The starting design was an 84-residue helical minibinder directed at an antibiotic biosynthesis monooxygenase from Rhizorhabdus.

Target sequence: MVYVVAELSVRPGTEAEFEAVAAELMQEVRAREPEVQLYQFTKIRGRDGVYRVIERYASEAALEKHMAEPHLRAAMEKMGPLLAARPQLEKCDPVGVA

Starting binder sequence: MLSREERIERAKKKVRRKLKEAFGGRLSEEELERKVDLLAKLGVDMKHEFIYEYNFRLILPPELARRLAEEIHEEYERNKRAAQ

Predicted starting complex, target first:
Amino acid sequence: MVYVVAELSVRPGTEAEFEAVAAELMQEVRAREPEVQLYQFTKIRGRDGVYRVIERYASEAALEKHMAEPHLRAAMEKMGPLLAARPQLEKCDPVGVA
Amino acid sequence: MLSREERIERAKKKVRRKLKEAFGGRLSEEELERKVDLLAKLGVDMKHEFIYEYNFRLILPPELARRLAEEIHEEYERNKRAAQ
């Protein structure tokens, strides 16, 4: 089980477009990738245009399969021009068994 | 101007070096080549340096991912100029 926590910052004025792409991506992941157990874009309270993406994969293989999905690549191509800053992310292992 | 296949093969060399640096001998040959193929294709098929780096950081330590992203982006820009 692999967790990913990412932070994405977008250019001012692009929030609605970014959120629309994120919503479509979340829908596709939930519909097509049963081994992706959690995949949620969230808005950081008090920080306009800054998002936290919270993800959980059943395995490293599931993460790598997700990375190769055409719908992810399509979403990332749309999101790339909207980013204002270098993305941050951490891969995390769960503490304990949940 | 390089074809997509030629760009992938060039990217594989760069990716393989970074993976060996990050993992040493801890990856089997099969695991190494699977990751090489994945990251090389991502680096060629995506157009934005921040997106390259994001995907590379899912596999590589941060500094190696950043450096790989810079190398891939420089190659993308060179290939784009050669096509003009």

The binder lay against the target mainly through its second and third helices. From the second, Arg34 and Lys35 formed salt bridges with target Glu64, Asp45 paired with target Arg73, and Leu38 and Leu42 rested on target Met67. In the following loop, Met46 met target Arg73 and Met76, and His48 covered target Gly80 and Pro81. The third helix set Phe50 and Glu53 against the target loop around Arg86, while Tyr54 and Leu58 reached hydrophobic residues on the target's strands. All structures and outcomes described here were computed, with each predicted complex assessed at its interface, and none was measured.

The first mutant changed binder leucine 42 to tyrosine and was predicted to be a much weaker binder than the starting design. Leucine had rested on target Met67, whereas tyrosine lay against target Arg73. Binder Arg57 gained a salt bridge with target Glu90, but the ring was probably too bulky for the space beside Met67. The starting design remained the running best.

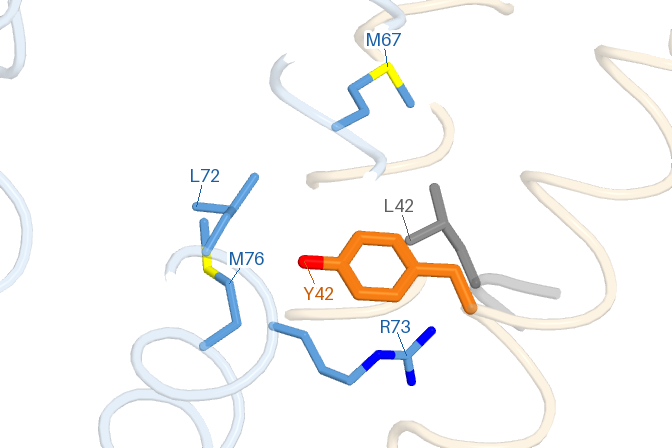
Leucine 42 to tyrosine beside target Met67, Leu72, Arg73 and Met76, with the old side chain in gray, the new one in orange and target residues in blue. Each close-up shows one of several predicted models, with close polar atoms joined by dashes; the text goes by what most predictions agree on, which may be fewer bonds.

Changing methionine 46 to histidine together with asparagine 55 to leucine was likely beneficial for binding. Histidine kept methionine's contacts with target Arg73 and Met76. Asparagine had only grazed target Met67, and leucine brushed target Leu72 as well, while binder Leu38 lost target Ala68. A nonpolar residue may have suited this greasy patch better than an amide, but neither replacement could be credited alone. Both were carried forward.

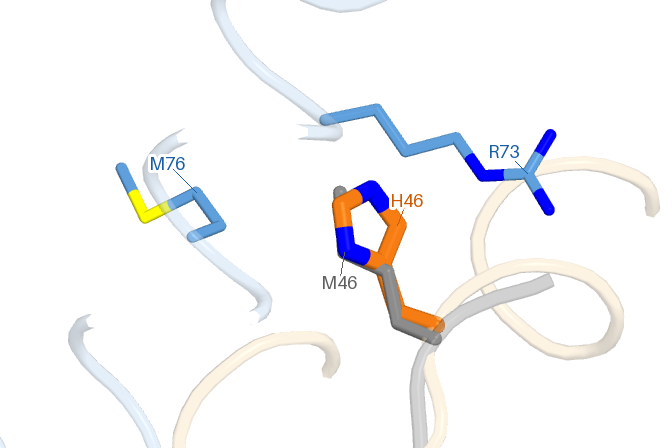
Methionine 46 to histidine, with target Arg73 and Met76.

In the model, leucine 58 to isoleucine lowered affinity. Leucine, on the third helix, had touched target Val4, Leu63, Met67 and Leu89 and made a backbone hydrogen bond to target Lys91. Isoleucine kept all of these except Val4. That loss need not have been the cause, since branching close to the backbone can itself fit poorly in a helix. Leucine was retained.

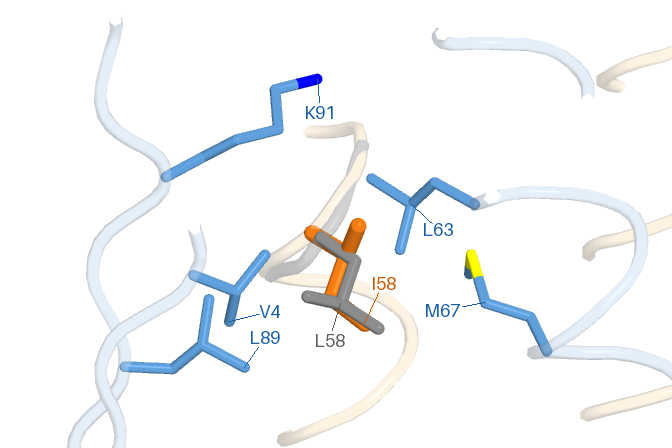
Leucine 58 to isoleucine among target Val4, Leu63, Met67, Leu89 and Lys91.

Relative to the running best, arginine 57 to serine made the predicted interaction stronger. Arginine had hydrogen-bonded to the backbone of target Pro87 and Leu89. Serine gave up those bonds but still touched Leu89, and binder Glu53 gained contact with Pro87. A small side chain may have let the third helix settle more comfortably against the target. This mutant became the running best.

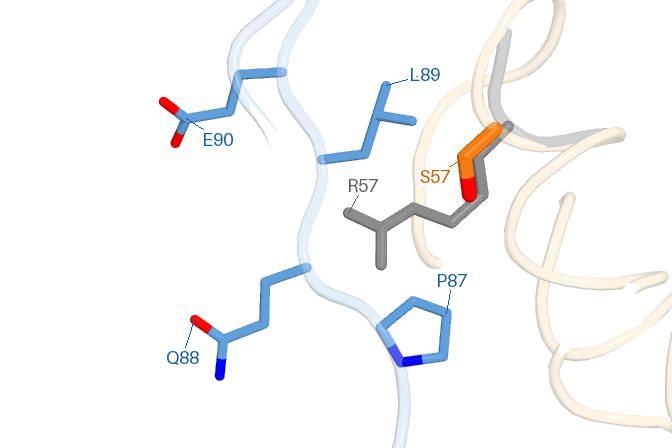
Arginine 57 to serine, with target Pro87, Gln88, Leu89 and Glu90.

With the new serine 57 changed to phenylalanine, the binder was expected to be far weaker. Serine had sat against target Leu89, but the mutant could not be placed reliably on the target, so its contacts were unknown. A rigid ring plausibly lacked room there, and serine stayed.

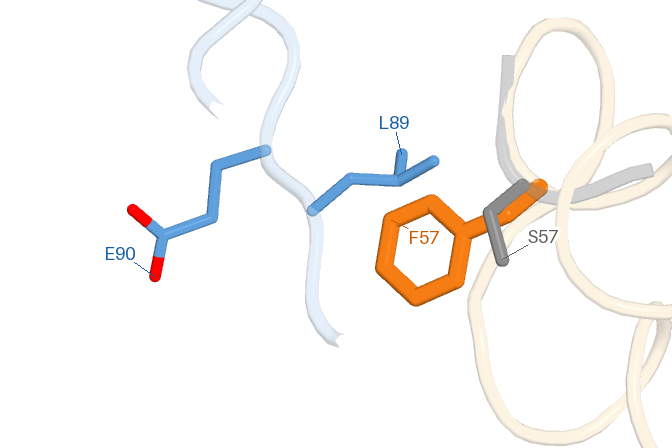
Serine 57 to phenylalanine, with target Leu89 and Glu90.

The tyrosine 52 to lysine mutant, built from the running best, was the stronger binder in the prediction. Neither residue at this third-helix position touched the target consistently, so the contacts did not explain the gain. Lysine was carried forward.

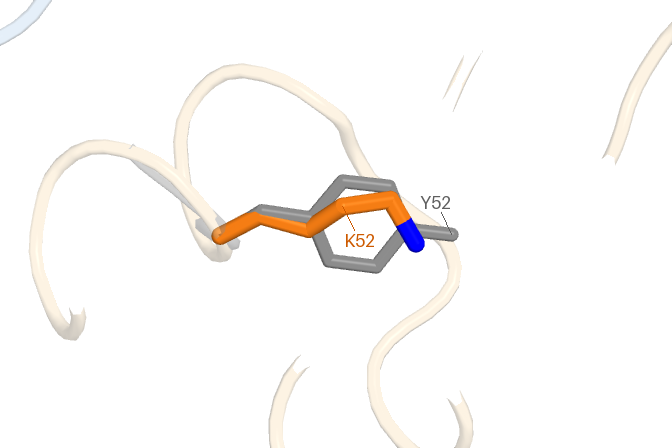
Tyrosine 52 to lysine, with no target residue near enough to be drawn.

Glutamate 70 to serine, on the fourth helix, was likely neutral for binding. Glutamate had only skimmed target Arg86, and serine made no lasting contact. So marginal an approach of opposite charges apparently contributed little, and the running best was unchanged.

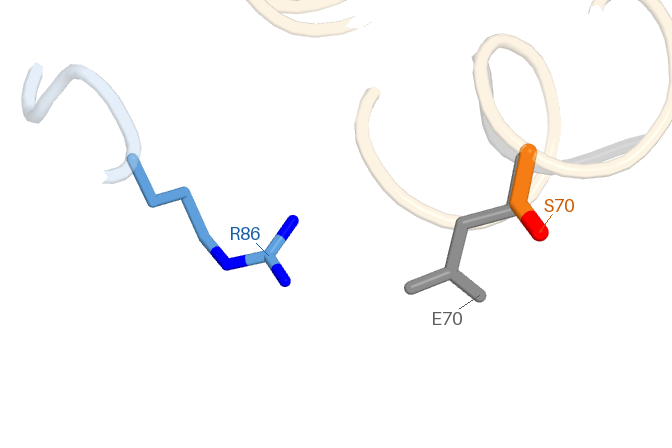
Glutamate 70 to serine, with target Arg86.

According to the model, leucine 58 to methionine with isoleucine 59 to valine left affinity about the same. Methionine lost target Val4 but preserved leucine's other contacts, and the shorter valine kept target Met67 while losing Glu64. Val4 thus seemed dispensable, which pointed toward shape as the reason isoleucine had fared poorly at position 58. The pair was not adopted.

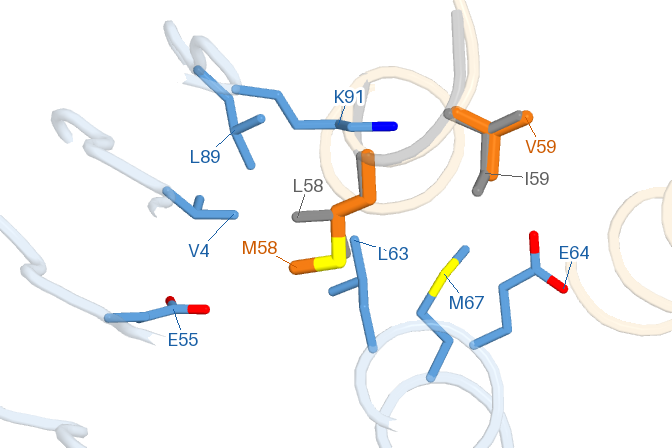
Leucine 58 to methionine and isoleucine 59 to valine, with target Val4, Leu63, Glu64, Met67, Leu89 and Lys91.

Leucine 42 to phenylalanine made the computed interaction much weaker. The ring still touched target Met67, but binder Tyr54 lost its contact with target Ala6. Because phenylalanine lacks tyrosine's hydroxyl, the aromatic bulk they share was the likelier problem, perhaps disturbing how the binder sat. Leucine remained.

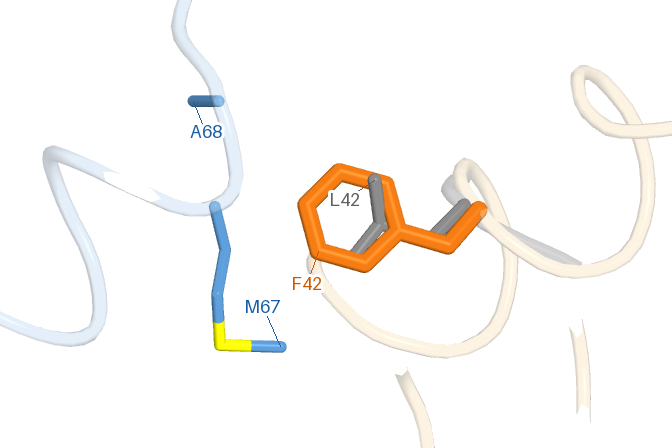
Leucine 42 to phenylalanine, with target Met67 and Ala68.

Carrying leucine 42 to isoleucine, the binder was predicted to be little different from the running best. Isoleucine held the contact with target Met67, although binder Tyr54 lost target Met76. This supported the idea that the site accepted an aliphatic group of leucine's size. The replacement was not kept.

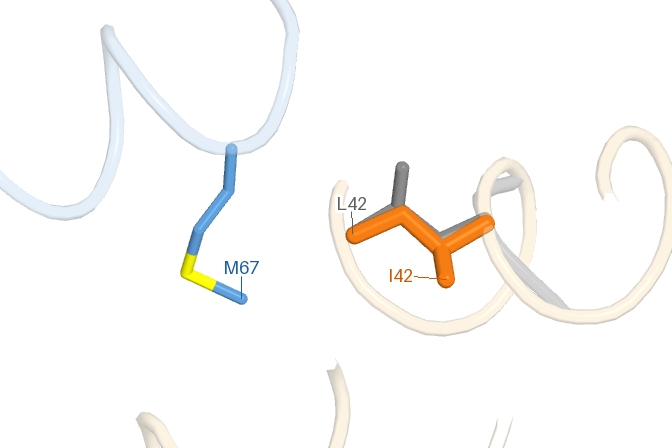
Leucine 42 to isoleucine, with target Met67.

The lysine 35 to arginine mutant was modelled as neither stronger nor weaker. Arginine maintained the salt bridge to target Glu64 and added another to target Glu60, while binder Ile59 lost touch with Glu64. Exposed ion pairs compete with water, which may explain why the addition brought no advantage. Lysine stayed.

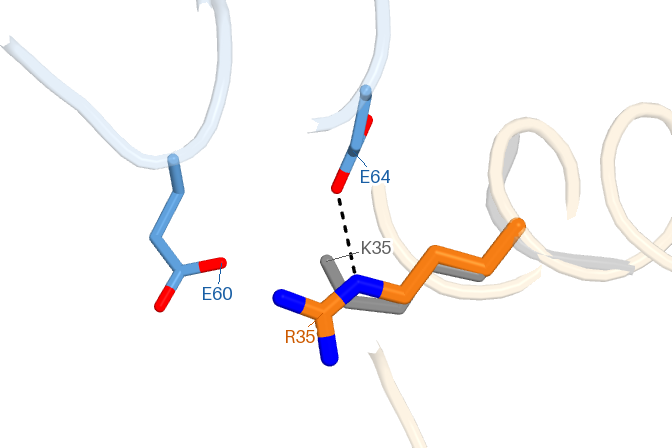
Lysine 35 to arginine, with target Glu60 and Glu64.

Histidine 48 to methionine was probably neutral for binding. Either loop residue covered target Gly80 and Pro81. Nearby, binder Phe50 gained target Gly80 but lost Ala85, and binder Leu55 gained target Met76. Binder Ile51 lost Gly80, and the bridge from Asp45 to target Arg73 disappeared. These shifts may have offset one another, and the running best stood.

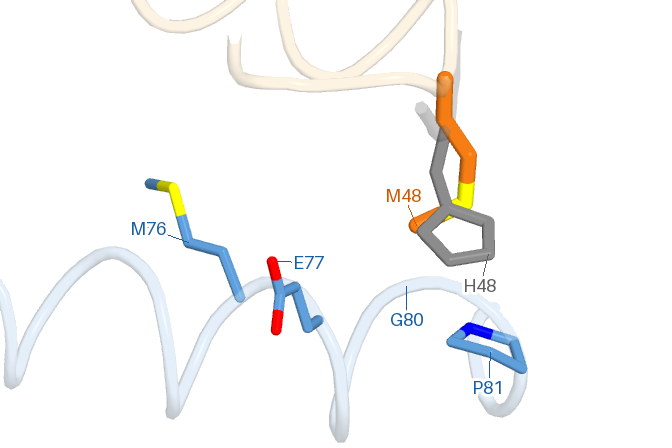
Histidine 48 to methionine, with target Met76, Glu77, Gly80 and Pro81.

In the prediction, lysine 47 to aspartate with phenylalanine 50 to methionine did not appreciably alter affinity. Lysine had made no regular contact from the loop, whereas aspartate brought a negative charge near target Glu77. Methionine reproduced the ring's contacts with target Leu83, Ala85, Arg86 and Pro87. Binder Asp45 lost its bridge to Arg73, and binder Glu53 no longer nestled against Arg86 and Pro87, though its salt bridge survived. The effects could not be separated, and neither replacement was kept.

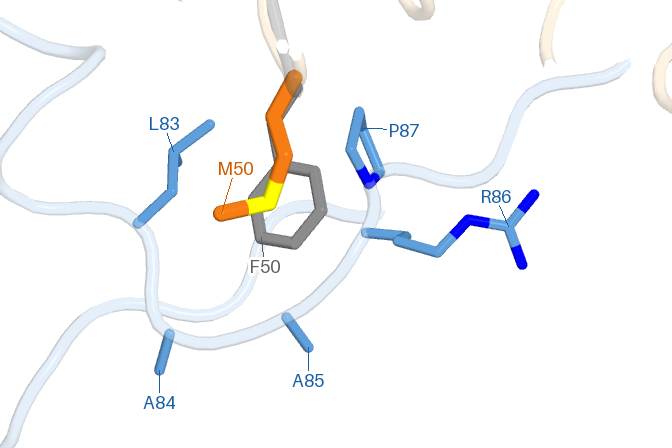
Phenylalanine 50 to methionine, with target Leu83, Ala84, Ala85, Arg86 and Pro87.

Histidine 48 to asparagine made the modelled interaction neither stronger nor weaker. Asparagine lost target Pro81 but stayed against Gly80 and hydrogen-bonded to its backbone. The position therefore appeared to tolerate both polar and nonpolar residues. Histidine was retained.

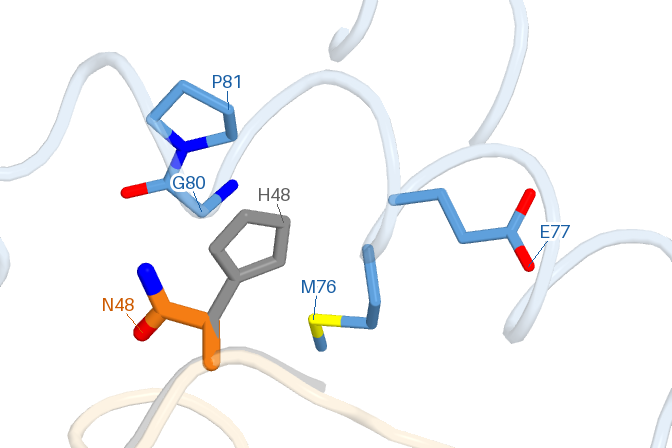
Histidine 48 to asparagine, with target Met76, Glu77, Gly80 and Pro81.

With glutamate 49 changed to isoleucine, the binder was expected to match the running best. Neither residue engaged the target from this third-helix position, although binder Glu53 lost its close packing against target Arg86. The added hydrophobic group apparently had nothing to bury itself against, and it was not adopted.

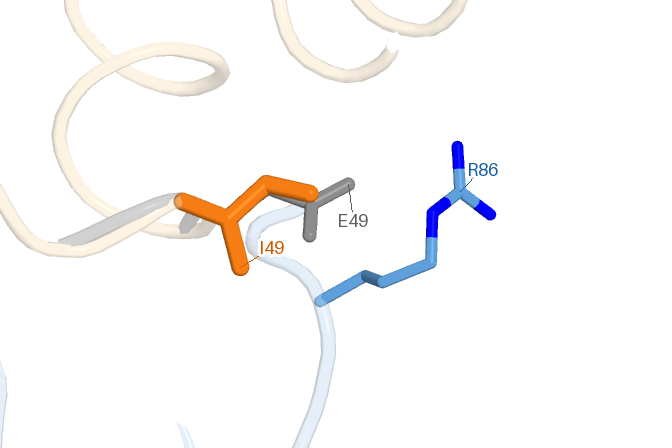
Glutamate 49 to isoleucine, with target Arg86.

The mutant combining lysine 35 to glutamine with glutamate 53 to lysine was predicted to be the far weaker binder. Glutamine reduced the salt bridge with target Glu64 to a hydrogen bond. Glu53 had paired with target Arg86 and touched Pro87, but lysine made no persistent contact. The binder shifted, separating its Asp45 from target Arg73 and its His48 from target Gly80 and Pro81. Repulsion between the new lysine and Arg86 was a plausible cause, although the lost charge at position 35 could also have mattered. Both replacements were discarded.

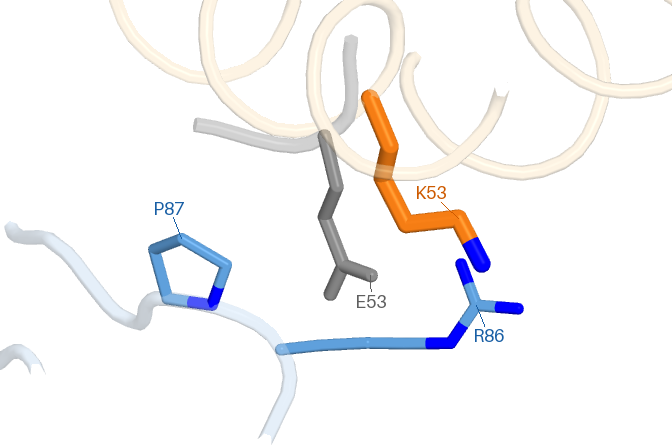
Glutamate 53 to lysine, with target Arg86 and Pro87.

Leucine 58 to glutamate was likely neutral for binding. Glutamate lost target Val4 and approached the like-charged target Glu55, yet kept Leu63, Met67, Leu89 and the backbone bond to Lys91. The contacts did not explain why that charge was tolerated. Like leucine and methionine, however, glutamate is unbranched at its beta carbon, consistent with branching having been isoleucine's drawback. The running best was unchanged.

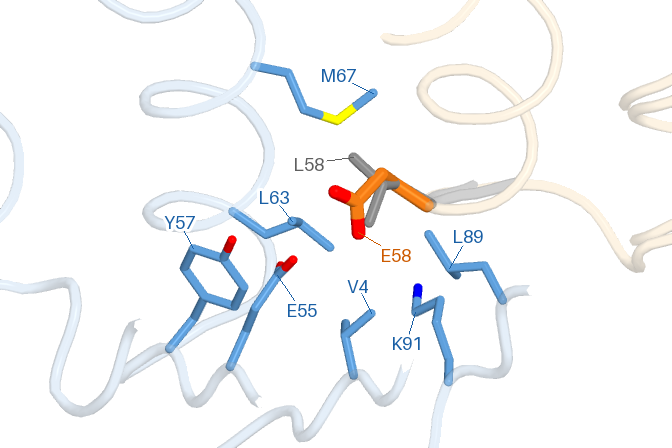
Leucine 58 to glutamate, with target Val4, Glu55, Leu63, Met67, Leu89 and Lys91.

The best design overall carried methionine 46 to histidine, tyrosine 52 to lysine, asparagine 55 to leucine and arginine 57 to serine. It was predicted to bind far better than the starting design, with a confidently modelled interface.

Final binder sequence: MLSREERIERAKKKVRRKLKEAFGGRLSEEELERKVDLLAKLGVDHKHEFIKEYLFSLILPPELARRLAEEIHEEYERNKRAAQ

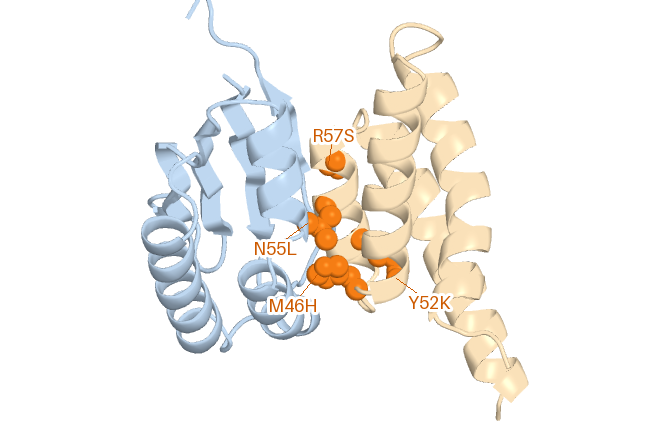
The final complex, with the target in pale blue, the binder in pale orange and side chains that differ from the start as orange spheres.

For this target, the predictions favored a hydrophobic center flanked by complementary charges. Binder Phe50, Ile51, Tyr54, Leu58 and Ile59 covered the target's nonpolar surface, with Leu38 and Leu42 adjoining Met67. Tyr54 reached target Ala6, Leu8, Met76, Pro87 and Leu89 and hydrogen-bonded to Glu55, though it was never replaced. Around this center, basic residues at binder positions 34 and 35 faced target Glu64, and acidic ones at 45 and 53 faced Arg73 and Arg86.

The predictions preferred a medium aliphatic side chain at binder position 42, a small one at 57 and one without beta branching at 58. They also favored lysine at 52 and the pairing of His46 with Leu55, while positions 48, 49 and 70 tolerated the changes tried. They argued against aromatic rings at 42 or 57, isoleucine at 58, and removing the positive charge at 35 while reversing the charge at 53.